Designing a minibinder against a bacterial SnoaL-like domain-containing protein

Target sequence: MPAEKLLQDFCRAVEQRDGKSFAALFTEDGVYHDVFYGAFAGREKIAQMIDDWFYRTATDFRWVMHDPVSDGKTLYARYTFSYTSTLPEAKGARAIFEGVSIMALSDGLIAEYHEVANTAPAFVDLNFAPERIAKIVAKQGAALKARPEMRRHLGR

Starting binder: SMNIFDIEKLGTKLYKELKKAGLTSIKVLKEKLEDFYKKALAAYKKKNPNATAQDIKDVEQILDFRLDNISDVMVRKIKAQ

The predicted pose of the binder on its target:
């Protein structure tokens, strides 16, 4: 599948709450590593991630991919992303942030999805307390430091 | 059975109760949030006896998120009094 069509179908499926079509873009045993929720392995869990996890507390998703680069094995795309909270205590606040999608491809399907995203600005817009934002960021930092690839940075 | 939307409904009920309660103490608020966490997680486990360890972790993440949202709003209300 051409990179442009893959990314268009990817974004459309999220915006339409179409977890089945979204999961079909992945290999049977594909894994989506979400910046907030962690790993969703296999098509059933990936579909559930869209239909249930994303839409549990949010609606009006917009996902736009920019400047895709691919060698047929790996696809990188910068993205912009937003949603509106449906939780009554959030009072209709809208989260907006940007990131980079990083996809390992197998036969035109996504075998692994990773992302690096600047999520803290969205937490400010959602009116999270400052100490809560620090806790979220600290947890993200701890997860990063736990990766084997970080040994050089940690003197290990 | 009890799914993650049911958990969000319980969280909304808690939020509405806390808004009506007129709480003036952050300590009392935190005690009520902790009590809710324990009861909601226990109810989930009882209604989902086949839940995996990952299912339990997912529910804990969902509860933490929702209670932090409620806490942010309620702490501000108490401090503004």
């Amino acid at each position: 599948m051409p990179a442009e069509k893959l990314l268009q179908d990817f974004c459309r499926a999220v915006e339409q709450r179409d977890g089945k079509s979204f999961a079909a873009l992945f290999t049977e045993d594909g894994v989506y590593h979400d910046v907030f929720y962690g790993a969703f392995a296999g098509r059933e869990k990936i579909a559930q991630m869209i239909d249930d996890w994303f839409y549990r507390t949010a609606t009006d998703f917009r996902w736009v991919m920019h400047d895709p680069v691919s060698d047929g094995k790996t696809l990188y795309a910068r993205y912009t992303f937003s949603y509106t909270s449906t939780l009554p205590e959030a009072k209709g606040a809208r989260a907006i942030f940007e990131g980079v999608s990083i996809m390992a491809l197998s036969d035109g399907l996504i075998a692994e999805y990773h992302e690096v995203a600047n999520t803290a600005p969205a937490f400010v817009d959602l009116n999270f307390a400052p100490e809560r934002i620090a806790k979220i960021v600290a947890k993200q930092g701890a997860a990063l430091k736990a990766r084997p690839e970080m040994r050089r940075h940690l003197g290990r | 059975s009890m799914n993650i939307f049911d958990i969000e409904k319980l969280g909304t009920k808690l939020y509405k109760e806390l808004k009506k309660a007129g709480l003036t103490s952050i300590k009392v608020l935190k005690e009520k949030l902790e009590d809710f966490y324990k009861k909601a997680l226990a109810a989930y486990k009882k209604k989902n006896p086949n839940a995996t360890a990952q299912d339990i972790k997912d529910v804990e993440q969902i509860l933490d998120f929702r209670l932090d949202n409620i806490s942010d709003v309620m702490v501000r209300k108490i401090k503004a009094q």

All structures and binding changes described here are computed predictions, and none has been checked by measurement.

1. The first candidate makes the swap N69S in the starting binder, our initial reference. Asn69, on helix 3, rests against the target's Glu89 and hydrogen-bonds to its Arg132. Predicted affinity increases, and this becomes the reference. Ser69 hydrogen-bonds to Glu89 instead, and the binder's Gln61 reaches the backbone of target Tyr37. The short hydroxyl side chain may let the helix settle more comfortably.

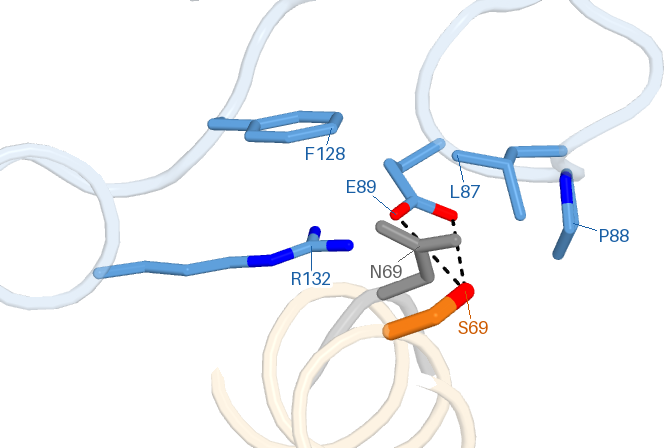
N69S near target Glu89 and Arg132, with the old side chain gray, the new one orange and target residues blue. Only one of the repeated predictions is pictured each time, with dashes for its possible hydrogen bonds; the text follows the consensus of the predictions, so the two can differ.

2. K19E reverses a charge on helix 1, where Lys19 has no lasting contact with the target. Predicted affinity is essentially unchanged, so the reference stays. Glu19 makes no steady contact either, and although some contacts shift elsewhere, the charge here seems to matter little.

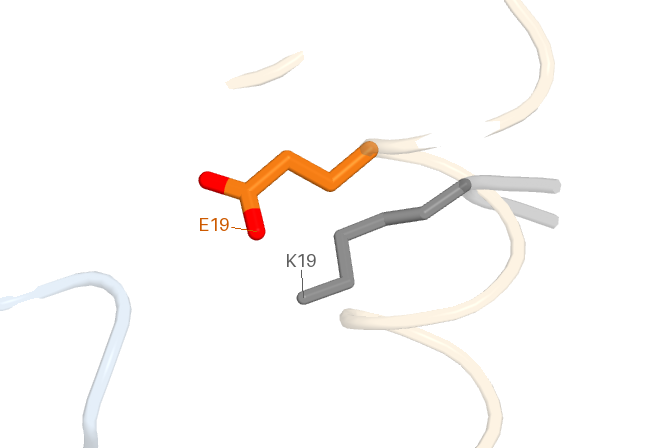
K19E, with no target residue near enough to draw.

3. Next comes T12D/Q54E/F65W. The binder's Thr12 and Gln54 have no stable partners, while Phe65 lies against target Leu87 and Phe128. Predicted affinity increases, and all three swaps carry forward. Asp12 meets target Pro88, Glu54 grazes Lys45, and Trp65 nestles against Phe36, Tyr37 and Ile136. A larger ring covering this hydrophobic patch is an appealing explanation, though this candidate alone cannot assign the credit.

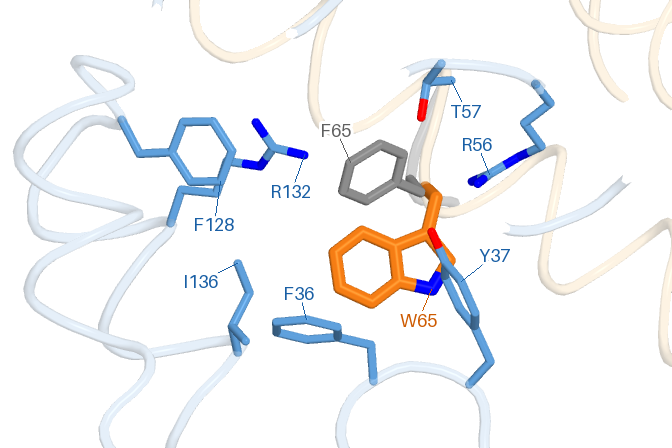
F65W among target Phe36, Tyr37, Phe128 and Ile136.

4. L33Q alters helix 2, where Leu33 makes no regular contact with the target. The result is a decrease in predicted affinity, and the swap is dropped. Gln33 also stays clear, so contacts do not explain the loss. Perhaps leucine supports the binder's own fold better than a polar side chain can.

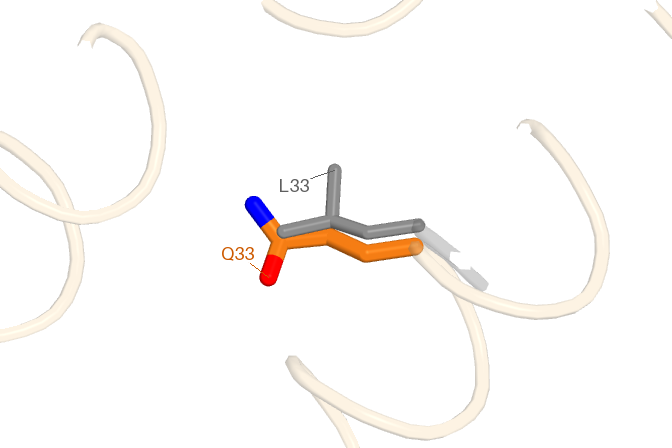
L33Q, with no target residue within drawing range.

5. In E8W/D12E/D72A, the outgoing Glu8 forms a salt bridge with target Arg56 and touches Thr57. Asp12 touches Pro88, and Asp72 contacts Arg132 and hydrogen-bonds to the Ala129 backbone. Predicted affinity decreases sharply, with no reliable pose, and the reference holds. Tryptophan cannot replace the salt bridge, nor alanine the hydrogen bond, but the effects cannot be separated.

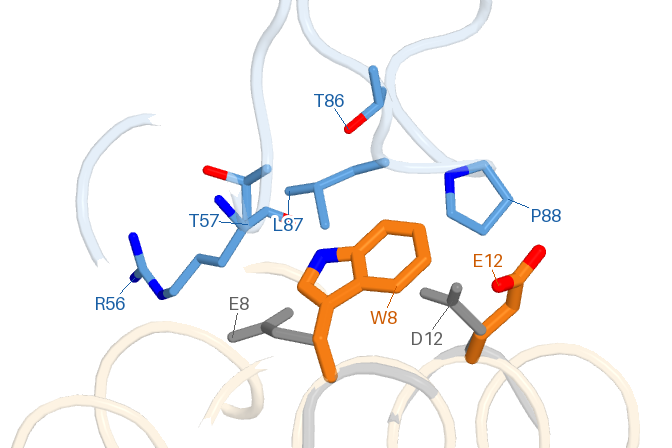
E8W and D12E laid onto the reference pose, near target Arg56, Thr57 and Pro88.

6. The candidate F5N/E54W/I70H replaces Phe5, which sits against target Asp52, Tyr55 and Arg56, along with Glu54 and Ile70, which only brush the target's Lys45 and Glu89, respectively. A large decrease in predicted affinity rules it out, and its placement is uncertain. Losing the broad phenyl surface is a plausible cause, though either other swap could contribute.

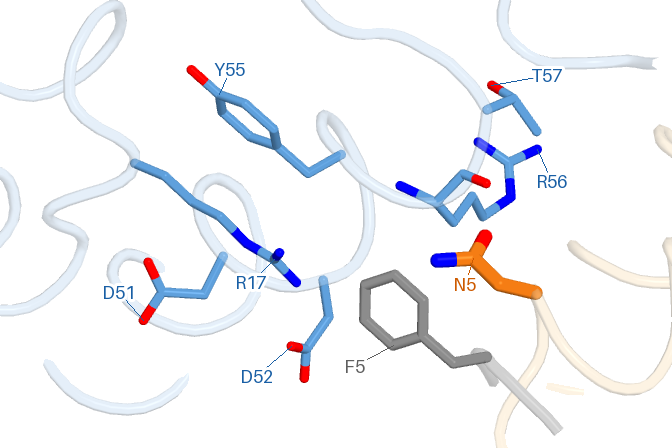
F5N overlaid on the reference pose, beside target Asp52, Tyr55 and Arg56.

7. I62L exchanges one isomer for another on helix 3, where Ile62 leans on target Trp53 and Arg56. Predicted affinity decreases, so isoleucine stays. Leu62 touches the same residues, leaving no obvious explanation. Isoleucine branches closer to the backbone, which may fit this surface more snugly.

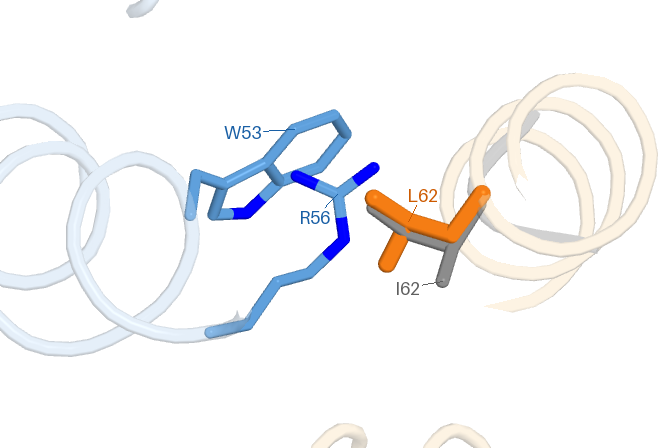
I62L next to target Trp53 and Arg56.

8. F5N/I62W/R76F changes Phe5 and Ile62, which both touch the target helix bearing Arg56, and Arg76, which hydrogen-bonds to the backbone of target Asn127 and contacts Ala129. Predicted affinity decreases steeply, no trustworthy pose emerges, and the candidate is discarded. Asparagine offers less nonpolar surface, tryptophan may crowd Trp53, and phenylalanine's ring cannot donate the hydrogen bond. Any of these might be responsible.

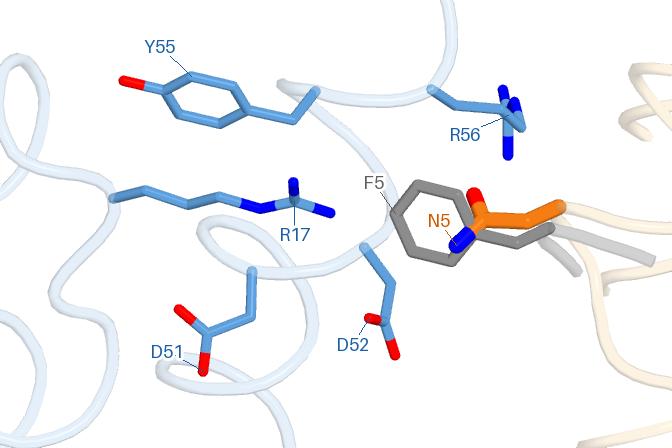
F5N with target Asp52, Tyr55 and Arg56.

9. W65F restores the original residue in place of Trp65, which contacts target Phe36, Tyr37 and Ile136. On its own, this swap decreases predicted affinity, and tryptophan is retained. Phe65 leaves that patch and only skims the target's Phe128 and Arg132. This isolates one part of candidate 3: tryptophan does contribute, probably because its larger ring reaches hydrophobic surface that phenylalanine misses.

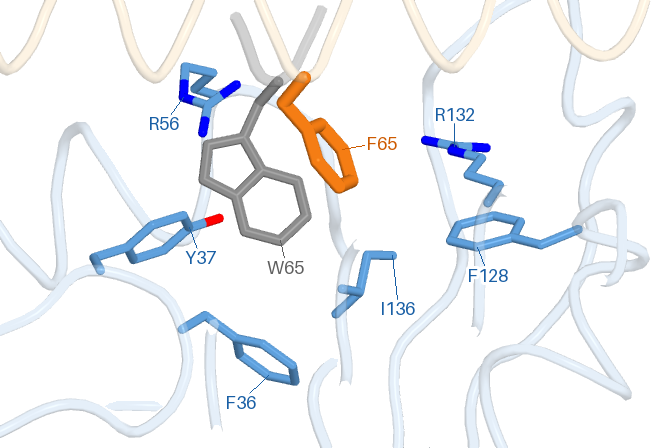
W65F amid target Phe36, Tyr37, Phe128, Arg132 and Ile136.

10. S69K puts a long, positive side chain where Ser69 hydrogen-bonds to target Glu89. Predicted affinity decreases greatly, the binder cannot be placed with confidence, and serine remains. Lysine might seem a natural partner for glutamate, but target Arg132 is also close, inviting repulsion. Together with serine's advantage over asparagine, this suggests that space here is limited.

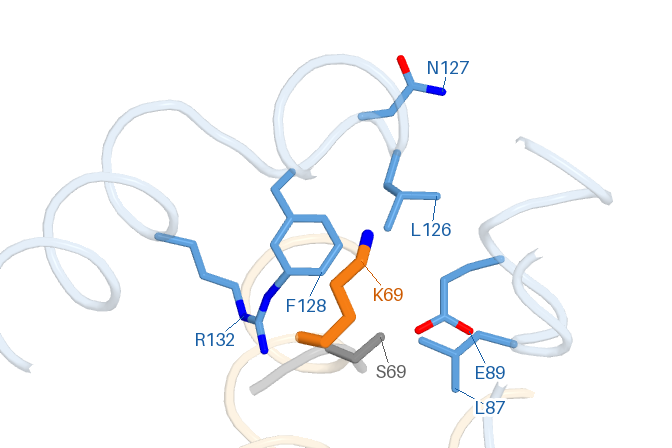
S69K near target Leu87, Glu89, Phe128 and Arg132.

11. With I4F/E54K/R76W, the binder gives up Ile4, which touches target Asp52, Trp53 and Arg56, as well as Glu54 near Lys45 and Arg76 at the Asn127 backbone. There is a marked decrease in predicted affinity, and nothing is kept. Phe4 retains the same partners, while Trp76 lies against target Ala129 and Pro130 without the hydrogen bond. Lys54 approaches the like-charged Lys45, and the binder's Asp55 and Asp58 lose their salt bridges to it. These polar losses may add up, though no swap is isolated.

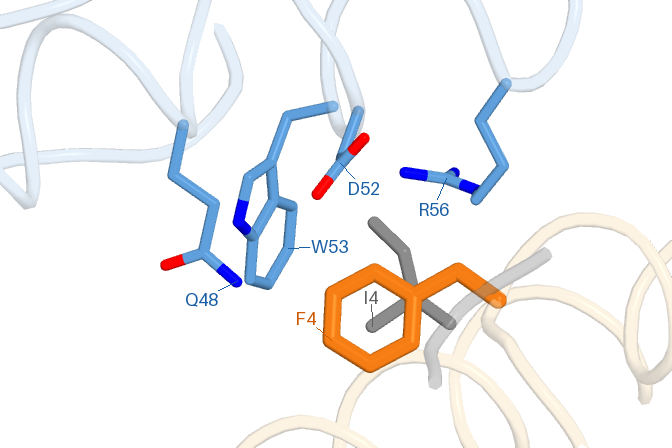
I4F beside target Asp52, Trp53 and Arg56.

12. I4L/R66F/D68K changes Ile4 at the target's Asp52, Trp53 and Arg56, plus two charged residues. Arg66 touches target Leu87 and pairs with Glu89, while Asp68 pairs with Lys135. Predicted affinity decreases drastically, without a dependable pose, so the reference stands. Neither replacement can keep its salt bridge, and Lys68 would face another lysine. That looks more disruptive than the conservative swap at position 4.

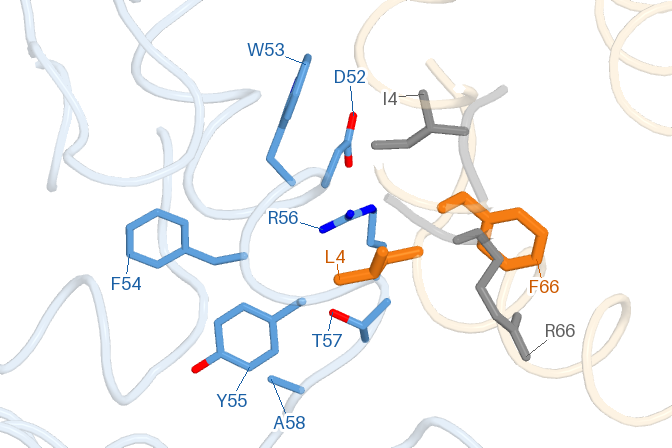
I4L and R66F superimposed on the reference pose, with target Asp52, Trp53 and Arg56 among the residues drawn.

13. I4R introduces a charge where Ile4 meets target Asp52, Trp53 and Arg56. The swap decreases predicted affinity and is set aside. Arg4 gains a salt bridge with Asp52 but loses Trp53 and Arg56, and the neighboring binder residue Phe5 loses its contacts too. The new ion pair apparently cannot make up for the lost packing.

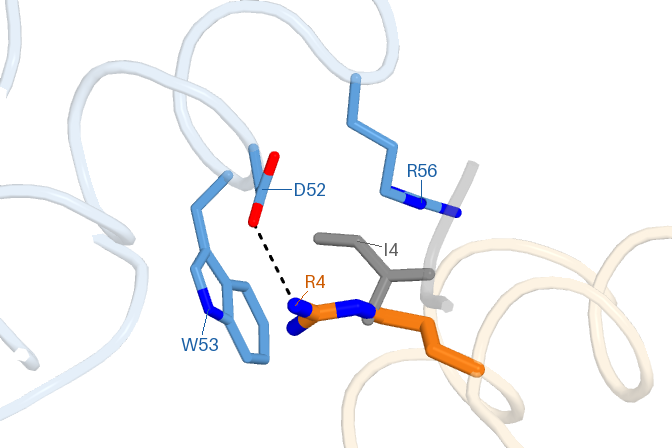
I4R facing target Asp52, Trp53 and Arg56.

14. E54R reverses the charge of Glu54, which lightly touches target Lys45. Predicted affinity holds about level, and the reference keeps glutamate. Arg54 finds a hydrogen bond to the backbone of target Ala39. This position seems to accept either charge, so positive charge here is unlikely to explain candidate 11 by itself.

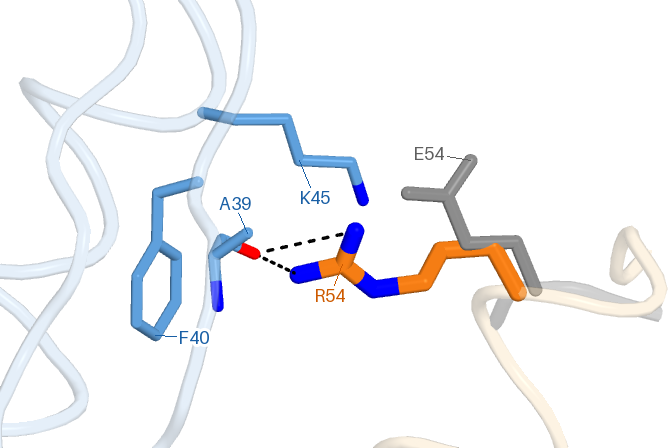
E54R near target Ala39, Phe40 and Lys45.

15. I4L/E60K/I70L combines swaps at Ile4, against target Asp52, Trp53 and Arg56, at Lys-free Glu60's position away from steady target contact, and at Ile70, which just reaches Glu89. Predicted affinity increases, making this the reference. Leu4 keeps Asp52 and Trp53, Lys60 has no steady partner, and Leu70 sits more fully against Glu89. Closer packing or leucine's preference for helices could help, but the credit cannot be divided. Leucine at position 4 is evidently tolerated, which points to the other swaps in candidate 12.

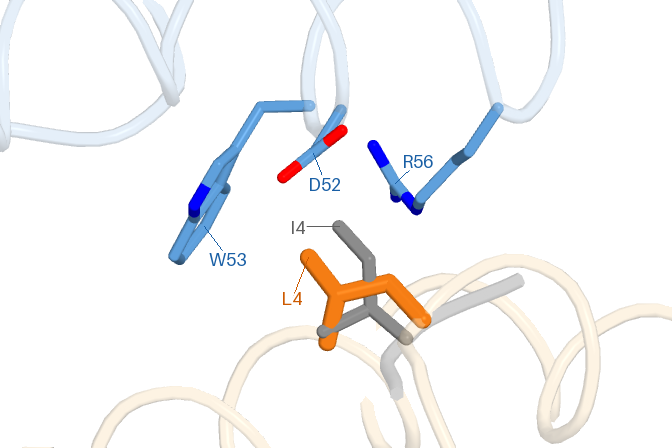
I4L alongside target Asp52, Trp53 and Arg56.

16. E54L/D68E/D72E alters three acidic binder residues. Glu54 now forms a salt bridge with target Lys45, Asp68 pairs with Lys135, and Asp72 hydrogen-bonds to the Ala129 backbone while touching Phe128 and Arg132. Predicted affinity decreases substantially, the pose is unresolved, and the candidate is dropped. Leucine cannot form the salt bridge, and the longer glutamates may overshoot their partners despite keeping the charge.

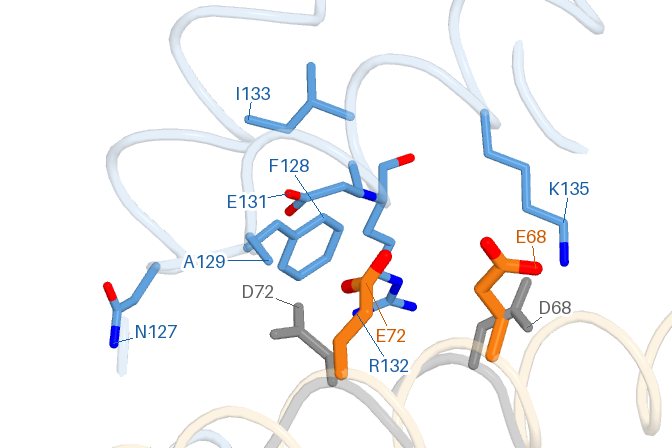
D68E and D72E laid onto the reference pose, near target Ala129, Arg132 and Lys135.

17. In L4I/E54Q/I62Y, Leu4 starts against target Asp52 and Trp53, Glu54 against Lys45, and Ile62 against Trp53 and Arg56. Again predicted affinity decreases sharply, with no convincing pose, and the reference is unchanged. Ile4 and Gln54 both appeared in earlier references, so suspicion falls on Tyr62. Its ring may be too bulky for a site where even leucine fares worse.

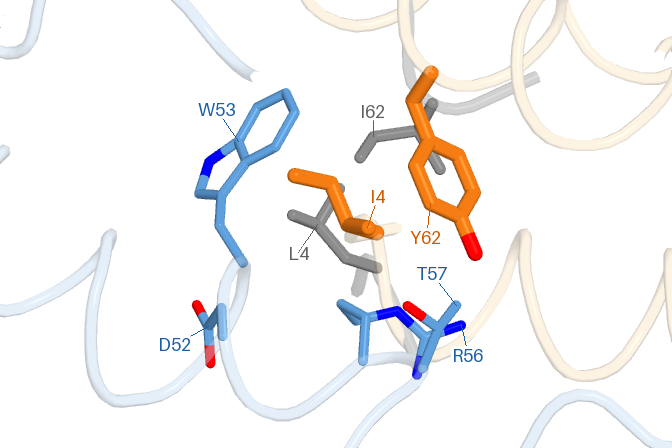
L4I and I62Y around target Asp52, Trp53 and Arg56.

18. L4I/Y15F/W65F replaces Leu4 at target Asp52 and Trp53, Tyr15 at Pro88 and Glu89, and Trp65 at Phe36, Tyr37 and Ile136. The decrease in predicted affinity is large, and the swaps are rejected. Ile4 trades Trp53 for Arg56, Phe15 keeps tyrosine's partners, and Phe65 retains only Phe36. The smaller ring at 65 probably explains part of the loss, as in candidate 9, though the other swaps may deepen it.

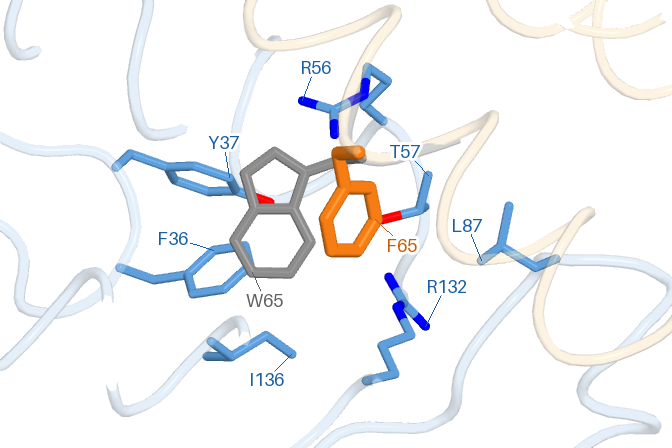
W65F with target Phe36, Tyr37 and Ile136.

The best design overall is candidate 15, carrying I4L/T12D/Q54E/E60K/F65W/N69S/I70L. Its modelled interface is confident, and its predicted affinity is far above that of the starting binder.

Final binder: SMNLFDIEKLGDKLYKELKKAGLTSIKVLKEKLEDFYKKALAAYKKKNPNATAEDIKDVKQILDWRLDSLSDVMVRKIKAQ

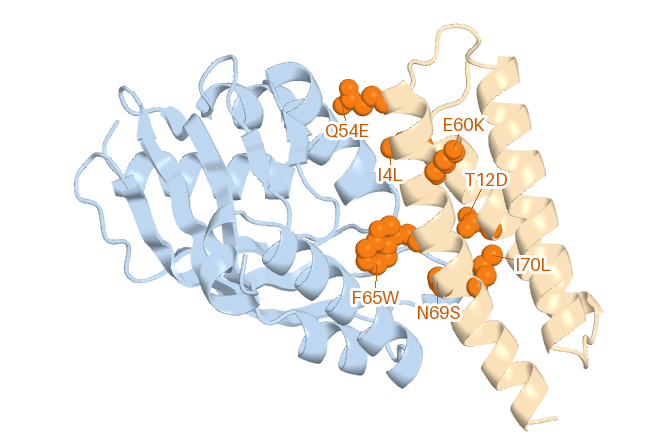
The final complex, with the target pale blue, the binder pale orange and side chains that differ from the start as orange spheres.

For this target, the predictions favor an interface built from binder helices 1 and 3. Single swaps give the clearest guidance: tryptophan at 65 for the target's Phe36, Tyr37 and Ile136, a small serine at 69 for Glu89, and isoleucine at 62 for Trp53 and Arg56. Position 4 does well with leucine or isoleucine against Asp52 and Trp53. The binder's Phe5, against target Tyr55 and Arg56, and Tyr15, against Pro88 and Glu89, add aromatic contact, though neither is tested alone.

Around these, the models favor keeping the binder's polar links: Glu8 to target Arg56, Arg66 to Glu89, Asp68 to Lys135, and Gln61, Asp72 and Arg76 to the backbones of Tyr37, Ala129 and Asn127, respectively. Support for these comes from modelled contacts and combined swaps, so it is less direct. Positions 19 and 54 tolerate charge reversal. The predictions argue against arginine at 4, lysine at 69, phenylalanine at 65, leucine and probably aromatic rings at 62, and glutamine in place of Leu33, even though that residue makes no steady contact with the target.